The target is the PI-PLC X-box domain of 1-phosphatidylinositol 4,5-bisphosphate phosphodiesterase 1 from Saccharomyces cerevisiae.

Target sequence: YSKPLNHYFIASSHNTYLLGKQIAETPSVEGYIQVLQQGCRCVEIDIWDGENGPVVCHGFLTSAIPLKTVIRVIKKYAFITSPYPLIISLEINCNKDNQKLASLIMREVLAEQLYFVGTRTDKLPSPRELKHKILLKSK

Starting minibinder sequence: LAGLSPEAIKQFGALVLRMARKAGSIEAFVSEFETPKQILSQMRAQALKTGIVSIEALKEFYEAIKALGDVEASKELLRALFREGKKAQ

Folding the sequences together gives this model.
């Protein structure tokens, strides 16, 4: 594996502060589609352990959706209403094995749209420089 | 024990014993948890997978971990449940 999930968390709170006013609550796949169609630029994902890998749940005993399914939907609808960056706010409740699987899912599905951590300066890129990019943020 | 009913203690005792044996020891099992939410996540997954624990007992466990609010206190609850599971054998 290349990089752990924590390398994708350096999207600074300063950048996300300008975009985070569009945070959406997501009970289902349809909920993610709806808020993205309305122009939302930040979505929340709570990752839990599932029987066959990481899942997304809204509550302790609510129905779970495979993480890969949720990420595919987010990718499909991320830029239908806006070219500006989308922020995925993550709450990680799963174990280390499922954290590794979550990292793989994010890299596989989001691919070139993920904003990469590198040897960058502390300068914050503008939203225009981040067009069509997806940033991961930890809650 | 943390407000759990006798039936919840019995069911979670069985579940924790199973999980501790797969990990090699109760200490190996609890050592991986850094937060109470990680404990909730793993116990939820195993409860749903195995059917050892009723939905009502799982709700009791959720409230107990929330009330403890601390990972070390939550680990002590798991250790106590492990001891209960051993007694029932």
């Amino acid at each position: 594996y290349s990089k752990p999930l924590n390398h994708y968390f350096i999207a600074s709170s300063h950048n996300t502060y300008l975009l985070g006013k569009q945070i959406a609550e997501t009970p289902s796949v349809e909920g993610y589609i709806q808020v993205l169609q309305q122009g939302c630029r930040c979505v929340e994902i709570d990752i839990w352990d599932g029987e066959n890998g990481p899942v997304v749940c809204h509550g302790f005993l609510t129905s779970a959706i495979p993480l890969k399914t949720v990420i595919r939907v987010i990718k499909k609808y991320a830029f239908i209403t806006s070219p500006y960056p989308l922020i995925i706010s993550l709450e990680i409740n799963c174990n280390k094995d499922n954290q590794k699987l979550a990292s793989l899912i994010m890299r596989e599905v989001l691919a070139e749209q993920l904003y990469f951590v590198g040897t960058r300066t502390d300068k914050l890129p503008s939203p225009r420089e981040l067009k069509h990019k997806i940033l991961l943020k930890s809650k | 024990l943390a407000g759990l009913s006798p039936e919840a203690i019995k069911q979670f005792g069985a579940l924790v014993l199973r999980m501790a044996r797969k990990a090699g020891s109760i200490e190996a099992f609890v050592s991986e948890f850094e937060t109470p939410k990680q404990i909730l996540s793993q116990m939820r997954a195993q409860a749903l997978k195995t059917g050892i624990v009723s939905i009502e007992a799982l709700k009791e466990f959720y409230e107990a971990i929330k009330a403890l609010g601390d990972v070390e206190a939550s680990k002590e609850l798991l250790r106590a449940l492990f001891r209960e599971g051993k007694k029932a054998q």

All structures and rankings here were computed, and none was measured.

The first variant carried Glu32Trp in binder helix 2, where the glutamate had only grazed target Lys96. It ranked slightly worse than the starting design, which remained the current lead. The tryptophan found no lasting partner. Binder Lys49 gained contact with target Glu51, but binder Lys37 lost its salt bridge to target Glu91 and its packing on Asn93, which may explain the dip.

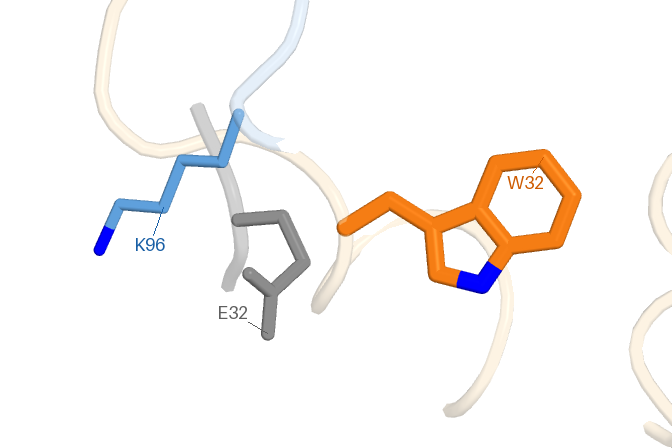
Glu32Trp beside target Lys96, with the old side chain in gray, the new one in orange and target residues in blue. Dashes in these pictures mark polar contacts in a single prediction; the text follows the consensus of the predictions, so the two can differ.

Glu32Trp was next paired with Leu58Glu, replacing a helix 4 leucine that rested on target Phe60 and Leu61. Predicted affinity decreased sharply. The binder could not be placed reliably on the target. A charge against that hydrophobic loop is a likely cause, although Leu58Glu was not tested alone.

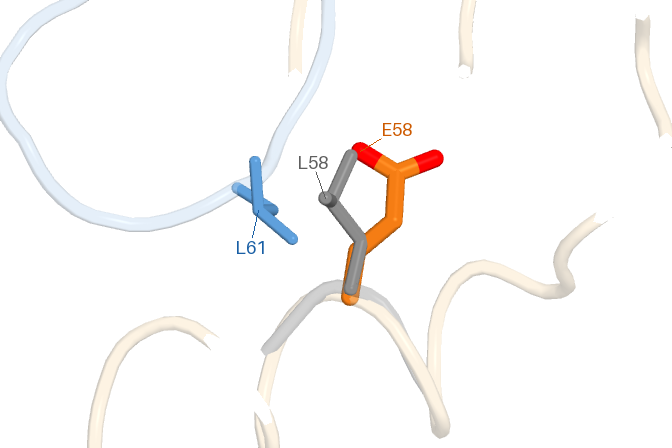
Leu58Glu near target Leu61, with the old binder superimposed on the new pose.

Phe61Leu in binder helix 4 and Ser74Ala in helix 5 changed residues with no persistent target contact. This variant ranked better and became the current lead, so both mutations were carried forward. Neither new residue engaged the target, leaving the gain unexplained by contacts, and neither can be credited individually.

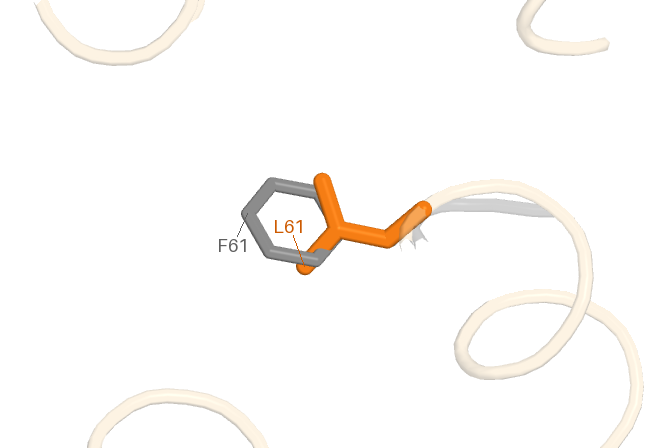
Binder mutation Phe61Leu, with no target residue close enough to draw.

Gln42Tyr replaced a helix 3 glutamine that hydrogen-bonded to target Asn95. The mutation was predicted to diminish binding and was dropped. Tyrosine merely brushed target Asp49, so the cost may have come from giving up a polar contact for little packing in return.

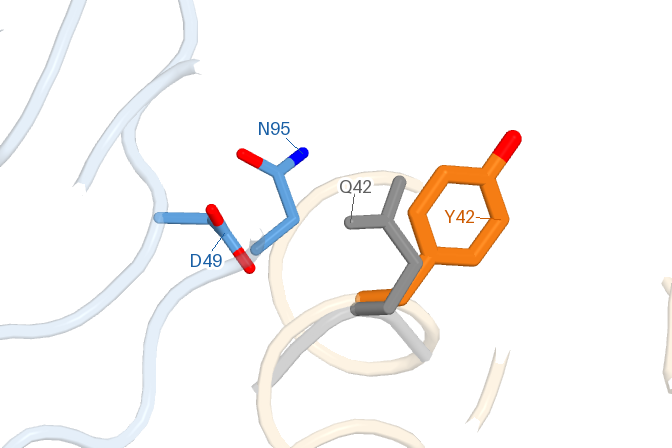
Gln42Tyr with target Asp49 and Asn95.

One turn along helix 3, Ala45Leu enlarged a side chain that lay against target Asp49. Predicted affinity increased, and the mutation joined the current lead. Leucine extended across target Asp49, Gly50 and Glu51, while binder Gln42 switched its hydrogen bond from target Asn95 to Asp49. Even an acidic loop offers backbone and methylene groups to pack against, and leucine probably covered these more fully.

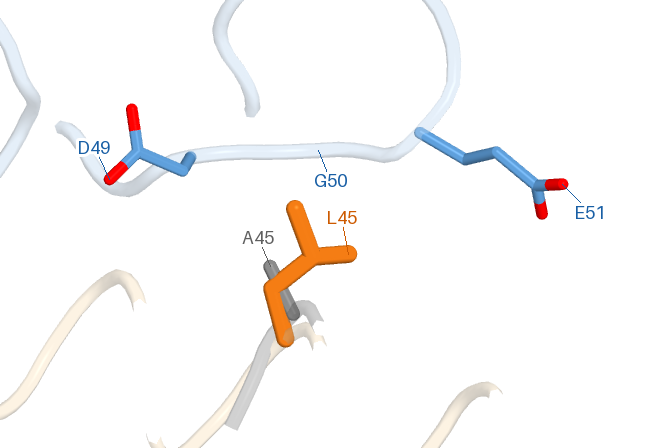
Ala45Leu with target Asp49, Gly50 and Glu51.

Phe82Tyr added a hydroxyl to a helix 5 residue outside the interface. The ranking hardly moved, and the mutation was not kept. Tyrosine also stayed off the target, and binder Arg44 lost its hydrogen bond to the target Thr62 backbone at no evident cost.

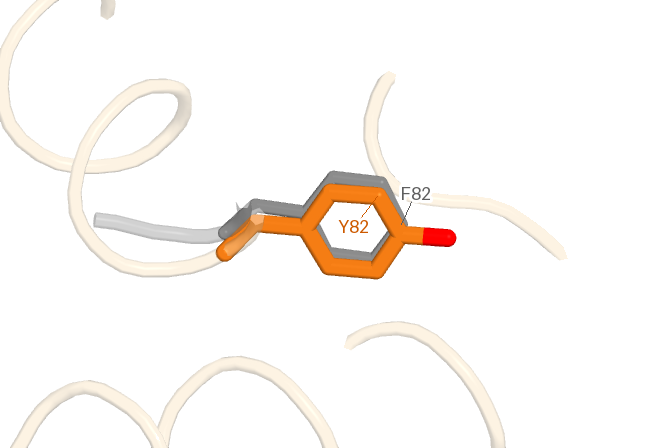
Phe82Tyr, with no target residue within drawing range.

Ser41Trp altered a helix 3 serine that nestled against target Trp48 and Asn93 and hydrogen-bonded to the Asp49 side chain and the backbones of Asp49 and Asn93. The result was a far poorer predicted binder. No trustworthy bound arrangement emerged. Most likely the indole could neither fit the serine's space nor replace its hydrogen bonds.

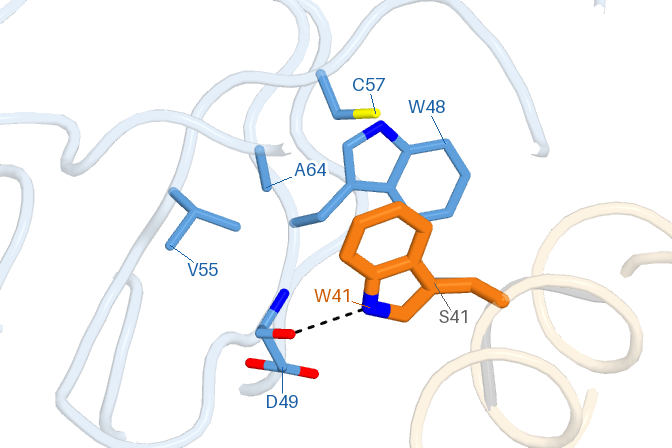
Ser41Trp among target Trp48, Asp49, Val55, Cys57 and Ala64, with the old binder superimposed on the new pose.

Ser31Glu came together with Gln42His. Binder Ser31, in helix 2, had no regular target partner, whereas Gln42 hydrogen-bonded to target Asp49. The pair was predicted to be harmless but was not adopted. Glu31 stayed clear of the target, His42 only skimmed Asp49, and binder Lys37 came away from target Asn93. The glutamine's bond to Asp49 appeared dispensable.

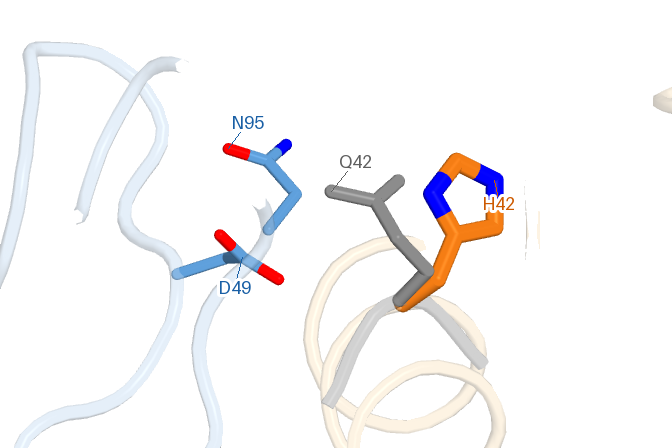
Gln42His with target Asp49 and Asn95.

Gln42Phe exchanged the same glutamine, still bonded to target Asp49, for a nonpolar ring. Predicted affinity was essentially unchanged, so the current lead stood. The ring scarcely reached Asp49, and binder Arg44 moved a backbone hydrogen bond from target Thr62 to Asp49. Tyrosine may have fared differently because it was tried before Ala45Leu, when the glutamine was bonded to target Asn95.

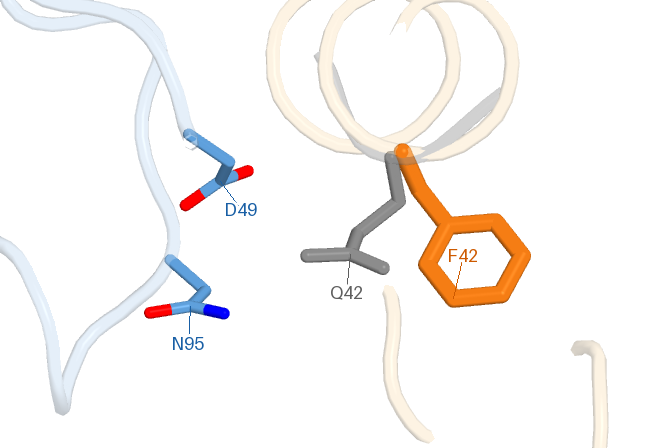
Gln42Phe with target Asp49 and Asn95.

Leu58Trp put a larger hydrophobic side chain where leucine met target Phe60 and Leu61. This variant ranked worse. Tryptophan traded that packing for a hydrogen bond to the Phe60 backbone, and binder Leu40 and Arg44 lost their hold on Phe60. New contacts from binder Lys37, Leu40 and Arg44 to target Glu91, Trp48 and Asp49, respectively, did not compensate. The extra bulk seems to have disturbed the cluster around Phe60.

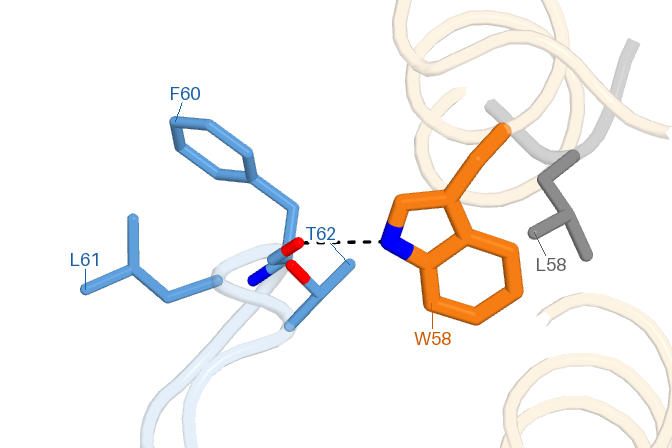
Leu58Trp with target Phe60, Leu61 and Thr62.

In helix 4, Tyr62Met replaced a ring that leaned on target Phe60. The variant ranked level with the current lead and was set aside. Methionine lay against Phe60 too, suggesting that nonpolar surface mattered more here than an aromatic ring or a hydroxyl.

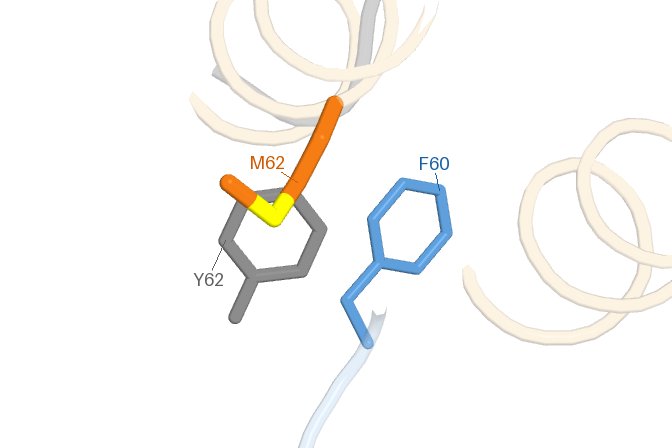
Tyr62Met with target Phe60.

Leu40Tyr and Lys49His were combined in helix 3, where the leucine touched target Phe60 and the lysine target Glu51. Together they were predicted to be harmful. Tyr40 contacted target Trp48 and Phe60, and His49 hydrogen-bonded to Glu51. Binder Gln38 and Arg44 gained hydrogen bonds to the backbones of target Cys94 and Leu61, respectively, and binder Leu48 met target Thr62. However, binder Arg44 and Leu58 both let go of Phe60. That loss plausibly outweighed the gains, though it cannot be assigned to either mutation.

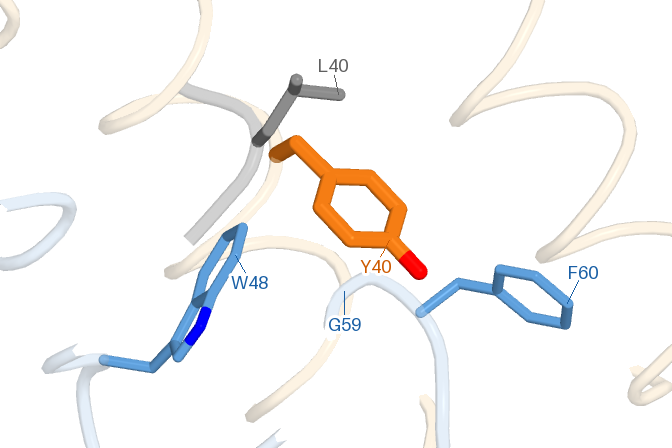
Leu40Tyr with target Trp48, Gly59 and Phe60.

Lys37Arg kept the positive charge of a helix 3 residue lying against target Asn93. It was predicted to boost binding slightly and entered the current lead. Arginine packed on the same asparagine, so the contacts do not account for the small gain.

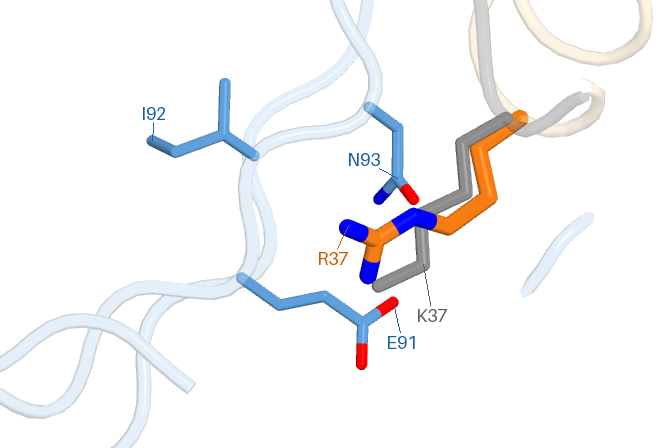
Lys37Arg with target Glu91, Ile92 and Asn93.

Lys59Trp changed a helix 4 lysine that ran alongside target Leu61. Predicted binding stayed about the same, and lysine was retained. Tryptophan covered target Phe60 as well as Leu61, and binder Ile55 also reached target Leu61. These additions may have been offset as binder Glu34 lost its packing on target Lys96, and binder Leu45 on target Asp49.

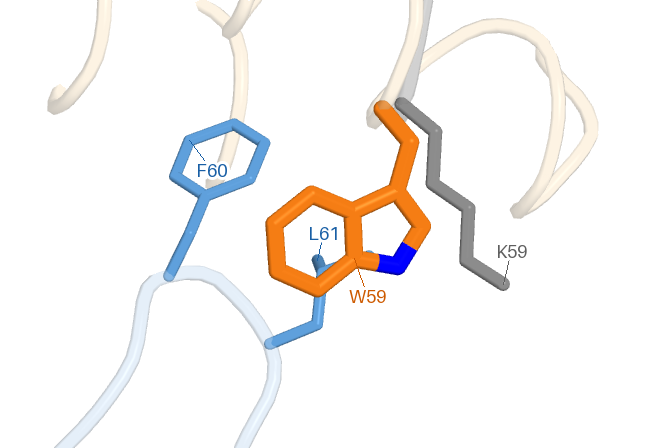
Lys59Trp with target Phe60 and Leu61.

Leu40Phe swapped the helix 3 leucine beside target Phe60 for an aromatic residue. It ranked neither better nor worse and was not carried forward. The ring touched target Trp48 and Phe60. Binder Ile55 took over from Leu58 and Lys59 on target Leu61, with Lys59 shifting to Phe60. Unlike in the Tyr40 variant, binder Arg44 and Leu58 stayed on Phe60, which may be why this ring was tolerated.

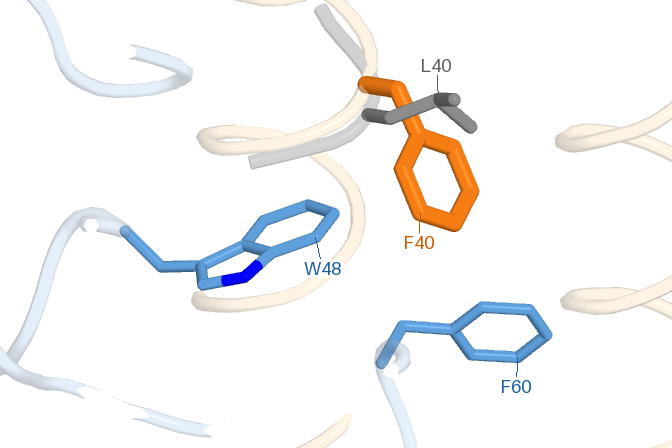
Leu40Phe with target Trp48 and Phe60.

Lys59Val placed a short, branched side chain where lysine rested on target Leu61. Predicted affinity decreased. Valine hardly reached that leucine, while binder Glu34 and Ser41 lost their packing on target Lys96 and Asn93, respectively. Since lysine and tryptophan both served here, reach probably counted for more than charge.

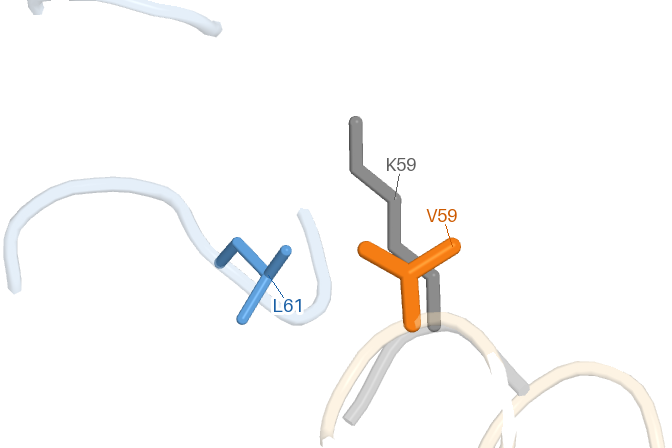
Lys59Val with target Leu61.

Thr50Ser in helix 3 and Ala73Lys in helix 5 altered binder positions lacking any consistent target contact. They were predicted to be neutral, and the current lead was unchanged. Neither replacement engaged the target, which probably explains the flat result.

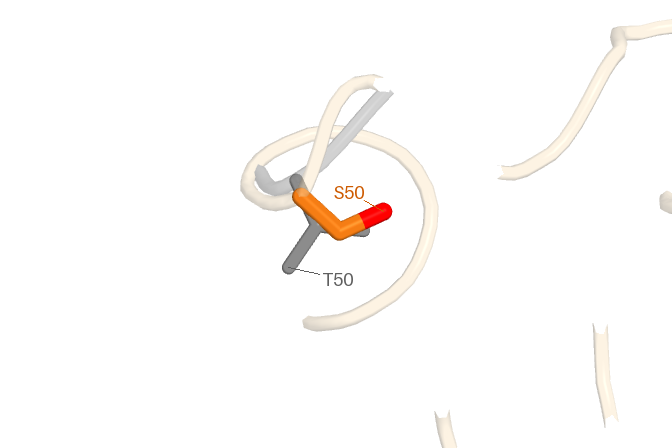
Thr50Ser, with no target residue near enough to show.

The best design overall combined Lys37Arg, Ala45Leu, Phe61Leu and Ser74Ala. It ranked far better than the starting design, and its interface was predicted with moderate confidence.

Final sequence: LAGLSPEAIKQFGALVLRMARKAGSIEAFVSEFETPRQILSQMRLQALKTGIVSIEALKELYEAIKALGDVEAAKELLRALFREGKKAQ

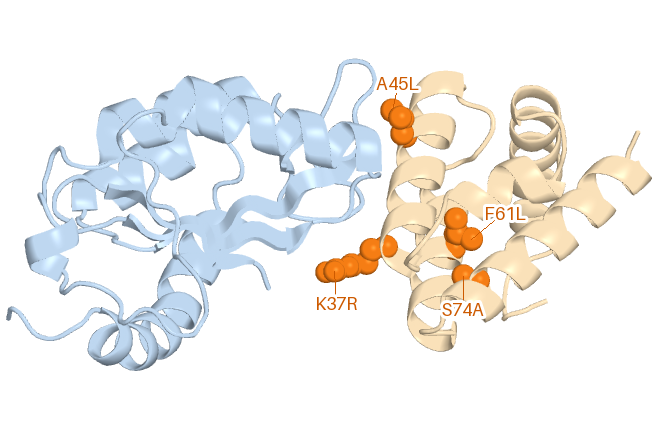
The final complex, with the target in pale blue, the binder in pale orange and side chains that differ from the start as orange spheres.

Against this target, the predictions favored a binder that surrounds target Phe60 and Leu61 while holding helix 3 close to target Trp48, Asp49 and Asn93. Binder Leu40, Arg44, Leu58 and Tyr62 enclosed Phe60, with Arg44 also hydrogen-bonding to the backbone of that loop. Leucine was preferred at binder position 58, whereas 40 also accepted phenylalanine and 62 methionine. Position 59 appeared to need a side chain long enough to reach target Leu61. Along helix 3, the favored residues were a small, hydrogen-bonding serine at 41, a leucine at 45 spanning target Asp49 to Glu51 and, by a slight margin, arginine at 37.

The predictions argued against tryptophan at binder positions 41 and 58, a short side chain at 59 and probably a negative charge at 58. They also disfavored variants that gained contacts elsewhere at the expense of the packing around target Phe60.